# Editing an antibody Fv against a hemerythrin family protein from Bacteroidia

Target: MIVKWTEELTVKNEKLDAEHQKWIQILNNFYEGLRDNKPKESLLELIQEMYDYTKYHFASEEEYMKSVNYPRLAEHQEKHRYFEGRIKEFYDRINDGKLVVSLEVTNFLKTWLINHIKGEDQQYSAHKG

Starting Fv, with heavy chain (HC) and light chain (LC) each numbered sequentially: VH: QVQLTESGPGLVAPSQSLSITCTVSGFSLTNYDVHWVRQPPGKGLEWLVVIEYNGKKHYNSALKSRLSISKDNSKSQVFLKMNSLQTDDTAMYYCARLFFRGYWGQGTTLTVSS VL: DIELTQSPATLSVTPGDSVSLSCRASQSVSSVLHWYQQKSHESPRLLIKYASESMSGIPSRFSGSGSGTDFTLSINSVETEDFGMYFCQQSRHYPWTFGGGTKLEIK

Backbone model:
């Protein structure tokens, strides 16, 4: 387990908190696969799950931010597209043999995910609609 | 290799209870959600219930009062129970890992008949 | 609950025809709608996820489109192996729901 959910990560929204917890679980599954020396094909499947869930979760956040008229929605969406693009890039490079799956990839995903929840996501949580 | 296998009683009388076990392999129940879906003969698919990786549960609204779900992570087993069976509960029952690569069991048939 | 309405209930087609299957949601599911194929005596098979993303190994003649409440599965030049049931499924909101299905028959 590379990340553990704590109540300090809450955005005070039950649905979005549950999604953040699932997102963390998917990241931990990828870390465990790497730690356990799973084959490349299994690791690519875990990265695909991370990518798919990231898109699913970002859609939820963007719908929420729209529903509360969050004024910095477009800026937040740019950060979402950046991370989606980075995960896609990792997948493509690993699939093409141009990147070996490593803790460096995992640490990037962890650091970005945690900083996003603690930083940008707290801003929409604090917004009064 | 991800596999899910259902095991159930086959034939049950009306008003009785159903108990079906899903045994999984190739993944841990602490990492993935498991869903139950049923299909009456010649009809469509009906989502029943999920037990999530962390034990949280969500139910089909119409069936919630009759359904319960549990799991034993160490045995890689998920348990579905349904009370007060009626003939229209006759169906194929599947367990599945749906997120985001549909892995389905082969299904087990339940017939509810007097 | 989100109701998914599929139409038509049955499509009878000749191999080589192109067809479109419709799925309409009672409220927005964004793009979180998936298409399954089910052949007789088999478990469902995921074809398209997130409205338009084909699963690995799915023939290119299958494609999906749509967002919000209106979704389409298109099969360009139907082959005899394509007959069976097609279901849409939303996973945007619990409880998850399936559409009633479209039966594709080869005649």
């Amino acid at each position: 387990m590379i990340v553990k959910w704590t109540e300090e990560l809450t955005v005070k929204n039950e649905k979005l908190d549950a999604e953040h917890q699932k997102w963390i679980q998917i990241l931990n599954n990828f870390y465990e696969g790497l730690r356990d020396n799973k084959p490349k094909e299994s690791l690519l499947e875990l990265i695909q799950e991370m990518y798919d869930y990231t898109k699913y979760h970002f859609a939820s956040e963007e719908e929420y931010m729209k529903s509360v008229n969050y004024p910095r929605l477009a800026e937040h969406q740019e950060k979402h597209r950046y991370f989606e693009g980075r995960i896609k890039e990792f997948y493509d490079r690993i699939n093409d043999g141009k990147l070996v799956v490593s803790l460096e990839v995992t640490n990037f995903l962890k650091t970005w995910l945690i900083n996003h929840i603690k930083g940008e996501d707290q801003q929409y949580s604090a917004h009064k609609g | 290799q991800v596999q899910l296998t259902e095991s159930g009683p086959g034939l049950v009388a009306p008003s009785q209870s159903l108990s079906i076990t899903c045994t999984v392999s190739g993944f841990s129940l602490t990492n993935y959600d498991v869903h139950w879906v049923r299909q009456p003969p010649g009809k469509g698919l009906e989502w029943l219930v999920v037990i999530e990786y962390n034990g949280k549960k969500h139910y089909n609204s119409a069936l919630k009062s009759r359904l319960s779900i549990s799991k034993d992570n160490s045995k890689s087993q998920v348990f579905l129970k349904m009370n007060s069976l009626q003939t229209d509960d006759t169906a194929m029952y599947y367990c599945a890992r749906l997120f985001f690569r549909g892995y389905w069991g082969q299904g087990t048939t339940l017939t509810v008949s007097s | 609950d989100i109701e998914l309405t599929q139409s038509p209930a049955t499509l009878s087609v000749t191999p080589g025809d192109s067809v479109s299957l419709s799925c309409r949601a009672s409220q927005s599911v964004s793009s979180v709608l998936h298409w399954y194929q089910q052949k007789s005596h088999e478990s469902p098979r995921l074809l398209i996820k997130y409205a338009s993303e084909s699963m690995s190994g799915i023939p290119s003649r299958f494609s999906g489109s749509g967002s919000g409440t209106d979704f389409t599965l298109s099969i360009n030049s139907v082959e005899t192996e394509d007959f069976g049931m097609y279901f849409c499924q939303q996973s945007r909101h619990y409880p998850w729901t399936f559409g009633g299905g479209t039966k594709l028959e080869i005649k």

Every structure and every effect on binding described here is a computational prediction, not a measurement.

## 1. LC S30L

Q: LC S30, in CDR-L1, has no steady contact with the target. What does leucine do here?

A: Predicted affinity rises, and this mutant becomes the current lead. LC L30 packs against target A59 and E63, probably covering surface that serine cannot reach. LC R92 also gains a salt bridge to target E19, while LC Y50 loses a hydrogen bond to the target's D52 backbone.

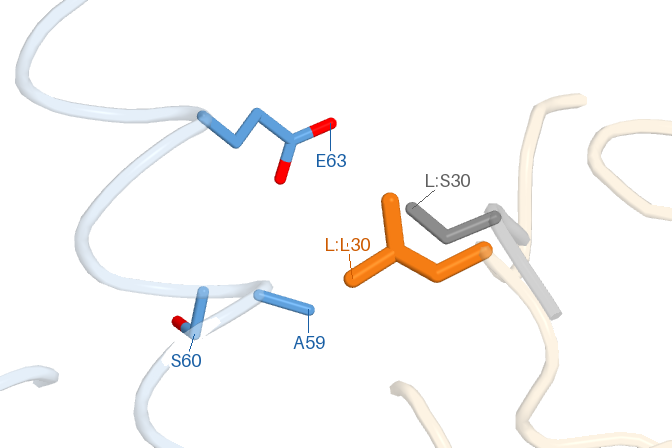
LC S30L beside target A59, S60 and E63, with the old side chain gray, the new one orange and target residues blue. Each close-up shows one of several predicted models, with close polar atoms joined by dashes; the discussion ignores those that don't recur across predictions.

## 2. HC Y32L and LC E53A

Q: HC Y32, in CDR-H1, packs against and hydrogen-bonds to target E49. LC E53, in CDR-L2, pairs with target K55 but lies near the like-charged D52. How do leucine and alanine compare?

A: Computed binding goes down sharply. HC L32 only grazes target N29, LC A53 makes no steady contact, and HC N31 loses its hydrogen bond to target E32. Either edit could be responsible.

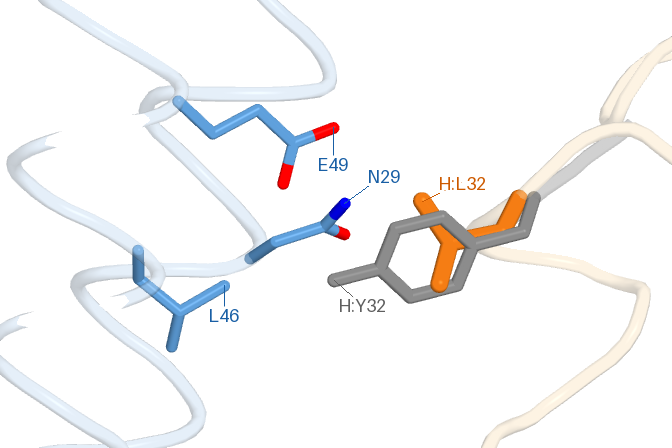
HC Y32L with target N29, L46 and E49.

## 3. HC N31E and LC L30T

Q: HC N31, in CDR-H1, hydrogen-bonds to target Q25, N29 and E32, while LC L30 rests on target A59 and E63. What follows from glutamate and threonine?

A: The mutant is a far poorer predicted binder. HC E31 still packs against target N29, but loses the hydrogen bonds and brings negative charge near E32. LC T30 just brushes target A59. Repulsion and lost packing may both contribute.

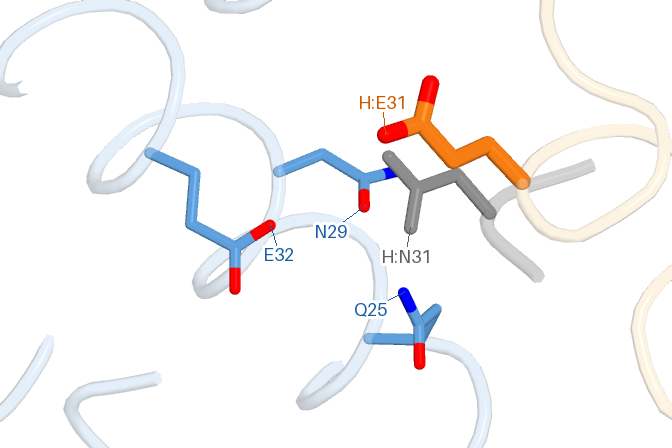
HC N31E with target Q25, N29 and E32.

## 4. HC Y32V and HC F99M

Q: HC Y32 engages target E49, and HC F99, in CDR-H3, lies against target Y53. What happens when both rings become aliphatic side chains?

A: Predicted affinity falls steeply. HC V32 has no steady contact, and HC M99 scarcely reaches target Y53. Both positions lose packing, and their effects cannot be separated here.

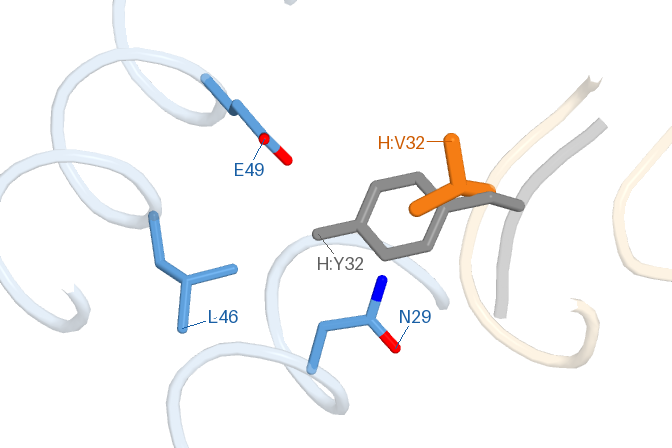
HC Y32V with target N29, L46 and E49.

## 5. HC Y53W and HC F99V

Q: HC Y53, in CDR-H2, packs against target K22 and Q25, and HC F99 against target Y53. How does the Fv fare with tryptophan and valine?

A: It outperforms the current lead in silico and replaces it. HC W53 extends its packing to target Q21 and hydrogen-bonds to Q25. HC V99 has no steady contact, HC Y32 lets go of target E49, and LC L30 gains packing on target S60. The broader indole ring is a plausible source of the gain, though neither edit is tested alone.

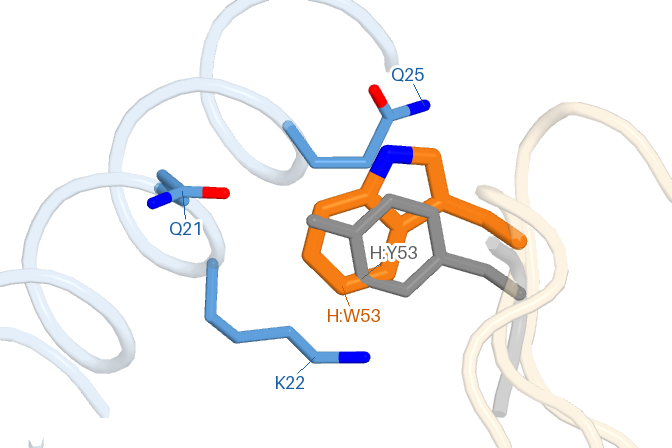
HC Y53W with target Q21, K22 and Q25.

## 6. HC D33E

Q: HC D33, in CDR-H1, forms a salt bridge with target K22. What does a longer acid do?

A: Computed binding drops a long way. HC E33 keeps the salt bridge, and HC Y32 even regains target E49, so the contacts do not explain the result. The extra methylene may strain the loop.

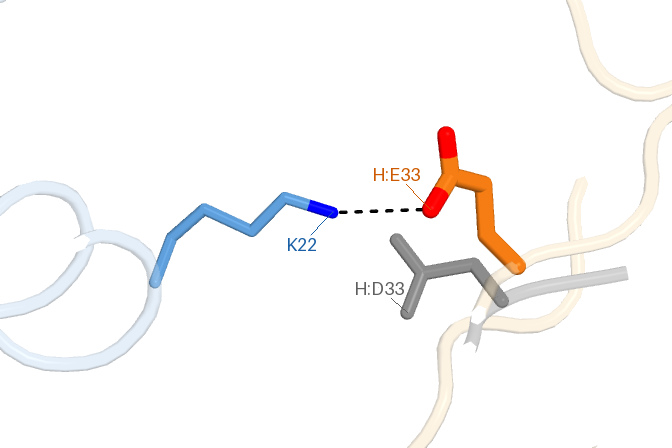
HC D33E with target K22.

## 7. HC Y32H

Q: In the current lead, HC Y32 only skims target N29, L46 and E49. What is the effect of histidine?

A: The mutant underperforms heavily in silico. HC H32 still skims target N29 and E49, and LC L30 loses its packing on target S60. These small changes hardly account for the drop. Tyrosine may support the loop's shape.

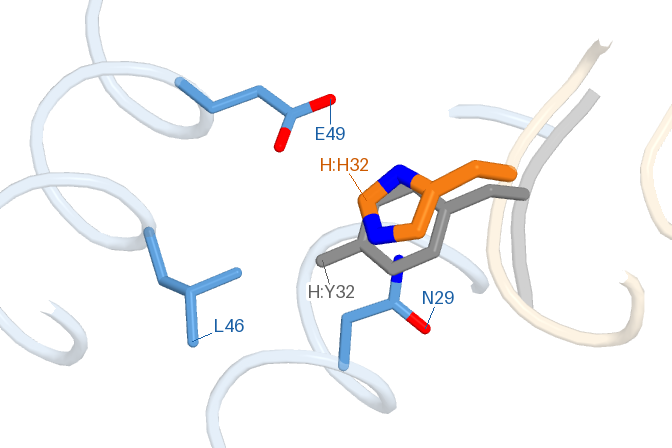
HC Y32H with target N29, L46 and E49.

## 8. HC R101V

Q: HC R101, in CDR-H3, packs against target E45 and forms a salt bridge with it. How does uncharged valine perform?

A: Predicted affinity is essentially unchanged, and the current lead keeps arginine. HC V101 preserves the packing without the salt bridge, suggesting that this charge pair adds little.

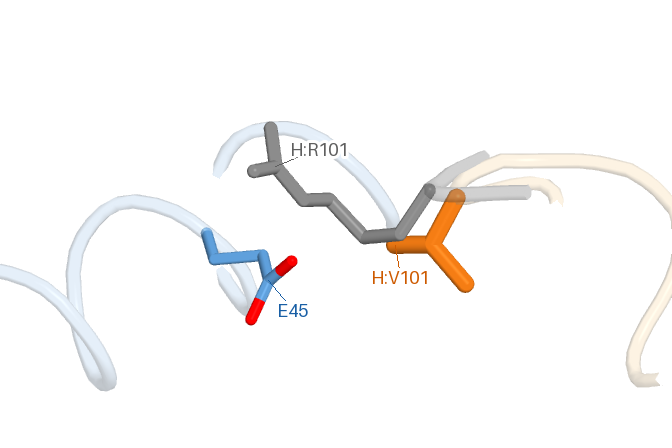
HC R101V with target E45.

## 9. HC Y32F and LC R92Y

Q: HC Y32 lightly touches target N29, L46 and E49. LC R92, in CDR-L3, forms salt bridges with target E19 and E63 and hydrogen-bonds to Y56, S60 and the backbone of the like-charged K15. What do phenylalanine and tyrosine bring?

A: Predicted affinity falls sharply. The complex cannot be modelled with confidence, so no new contacts can be assigned. Losing arginine's polar network is a likely cause, but the missing hydroxyl at HC 32 could also matter.

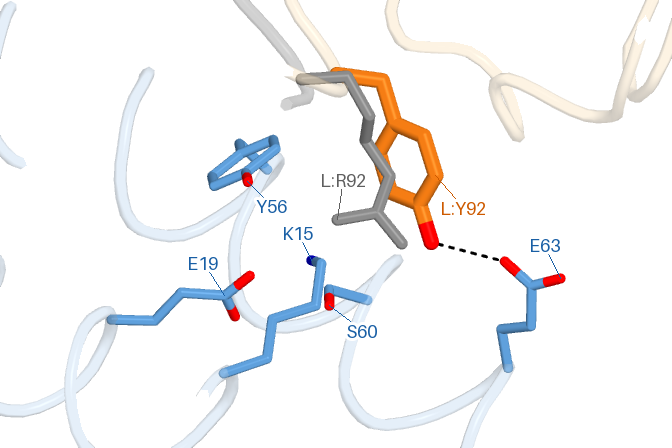
LC R92Y with target K15, E19, Y56, S60 and E63.

## 10. LC V32S and LC E53K

Q: LC V32, in CDR-L1, packs against target Y56, and LC E53 sits near the like-charged target D52. What comes of a serine and a charge reversal?

A: Computed binding stays about level, and neither edit is kept. LC S32 still meets target Y56, and LC K53 forms a salt bridge with target D52. The edits may each be neutral, or they may cancel.

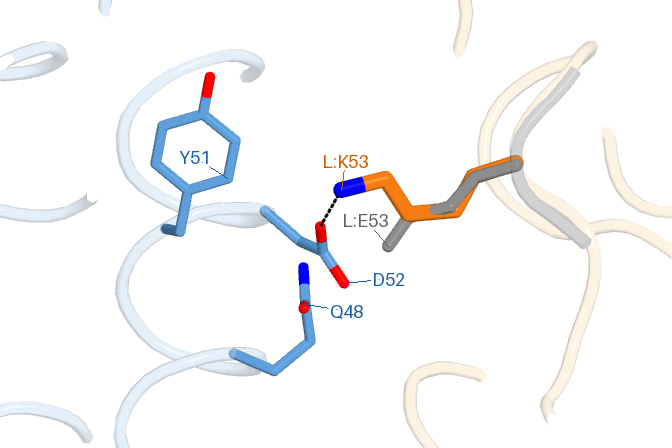
LC E53K with target Q48, Y51 and D52.

## 11. HC F100K

Q: HC F100, in CDR-H3, nestles among target I26, E49, D52 and Y53. How does lysine do beside these acidic and hydrophobic residues?

A: This is a much poorer predicted binder. HC K100 packs only against target E49 and forms no salt bridge. LC L30 also loses target S60, and LC R92 its bond to the target's K15 backbone. The site appears to value a broad nonpolar ring over a complementary charge.

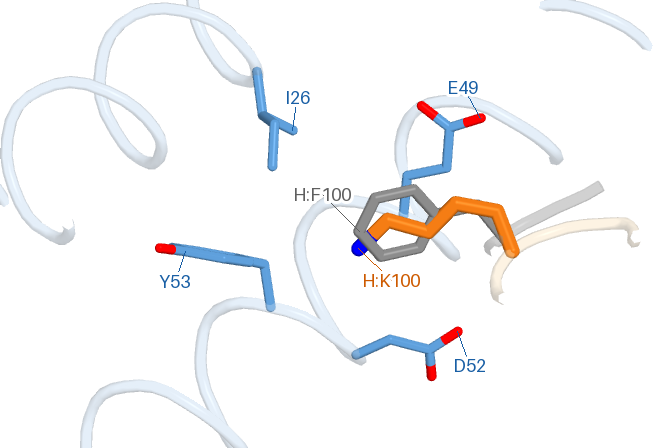
HC F100K with target I26, E49, D52 and Y53.

## 12. LC L30M

Q: LC L30 now lies against target Y56, A59 and S60. How does methionine compare?

A: Predicted affinity falls. LC M30 keeps those contacts and adds target E63, so lost packing is not the explanation. Its more flexible side chain may cost more to hold in place than leucine's.

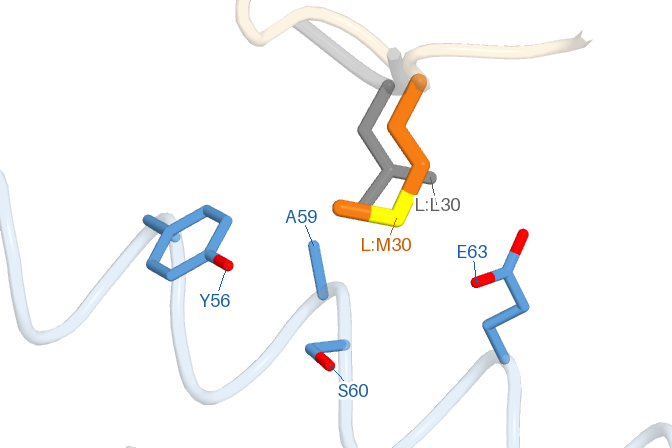
LC L30M with target Y56, A59, S60 and E63.

## 13. HC N31H and LC R92L

Q: HC N31 hydrogen-bonds to target Q25, N29 and E32, while LC R92 links target K15, E19, Y56, S60 and E63. What happens with histidine and leucine?

A: The mutant underperforms by a wide margin in silico. HC H31 merely packs against target N29, and LC L92 against target S60. HC T30 and HC W53 also lose their hydrogen bonds to target Q25. Polar contacts vanish on both chains, so the cost may be shared.

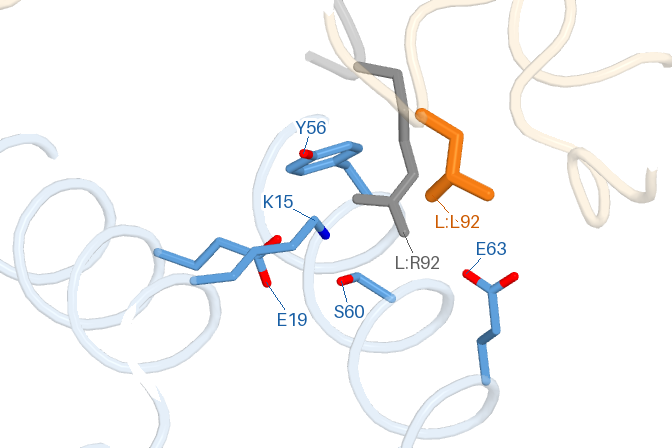
LC R92L with target K15, E19, Y56, S60 and E63.

## 14. LC V32A

Q: LC V32 rests against target Y56. What does trimming it to alanine do?

A: Computed binding goes up, and the mutant becomes the current lead. LC A32 still contacts target Y56, LC Y50 now packs against that ring too, and LC R92 gains packing on target K15. A smaller side chain may let its neighbors settle closer. Serine gave no net gain, but it is polar and came with another edit.

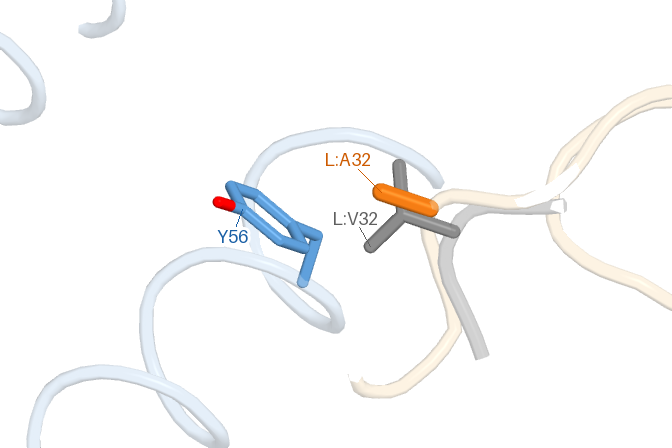
LC V32A with target Y56.

## 15. LC R92F

Q: LC R92 packs against target K15 and Y56, alongside its hydrogen bonds and its salt bridges to E19 and E63. What is the effect of phenylalanine?

A: Predicted affinity falls steeply, and no reliable binding arrangement emerges. This edit stands alone, so replacing arginine is enough to cause the drop, probably because a phenyl ring supplies neither charge nor hydrogen-bond donors.

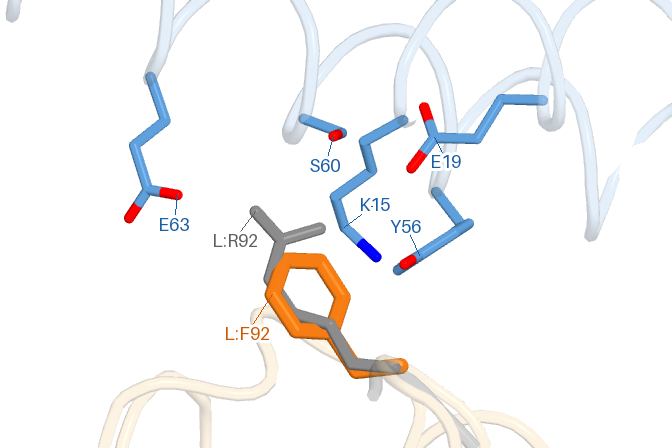
LC R92F, overlaid on the earlier design's pose, with target K15, E19, Y56, S60 and E63.

## What this target wants from a binder

The best design overall is mutant 14, carrying HC Y53W, HC F99V, LC S30L and LC V32A. It is a far better predicted binder than the starting Fv, and its interface is modelled with confidence.

Final sequence: VH: QVQLTESGPGLVAPSQSLSITCTVSGFSLTNYDVHWVRQPPGKGLEWLVVIEWNGKKHYNSALKSRLSISKDNSKSQVFLKMNSLQTDDTAMYYCARLVFRGYWGQGTTLTVSS VL: DIELTQSPATLSVTPGDSVSLSCRASQSVLSALHWYQQKSHESPRLLIKYASESMSGIPSRFSGSGSGTDFTLSINSVETEDFGMYFCQQSRHYPWTFGGGTKLEIK

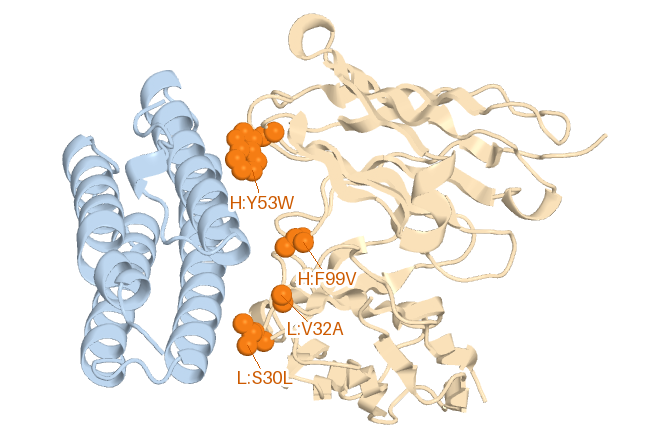
The final complex, with the target pale blue, the binder pale orange and side chains that differ from the start as orange spheres.

On the light chain, the predictions favor arginine at LC 92, reaching target E19, Y56, S60 and E63. They prefer leucine at LC 30, over target Y56, A59 and S60, and a small alanine at LC 32, beside target Y56.

On the heavy chain, they favor the short acid HC D33 opposite target K22, and tyrosine at HC 32 despite its sparse contacts. HC F100 is preferred to lysine, although in the final model it shifts to target E45, Q48 and E49. Tryptophan at HC 53, over target Q21, K22 and Q25, and asparagine at HC 31, bonding to target N29 and E32, also look favorable, but this evidence comes only from paired edits.

The predictions argue against hydrophobic replacements for LC R92, lengthening HC D33, shrinking HC Y32 and putting a charge at HC 100. They give little reason to chase salt bridges at HC 101 or LC 53, and an added contact alone does not ensure higher predicted affinity.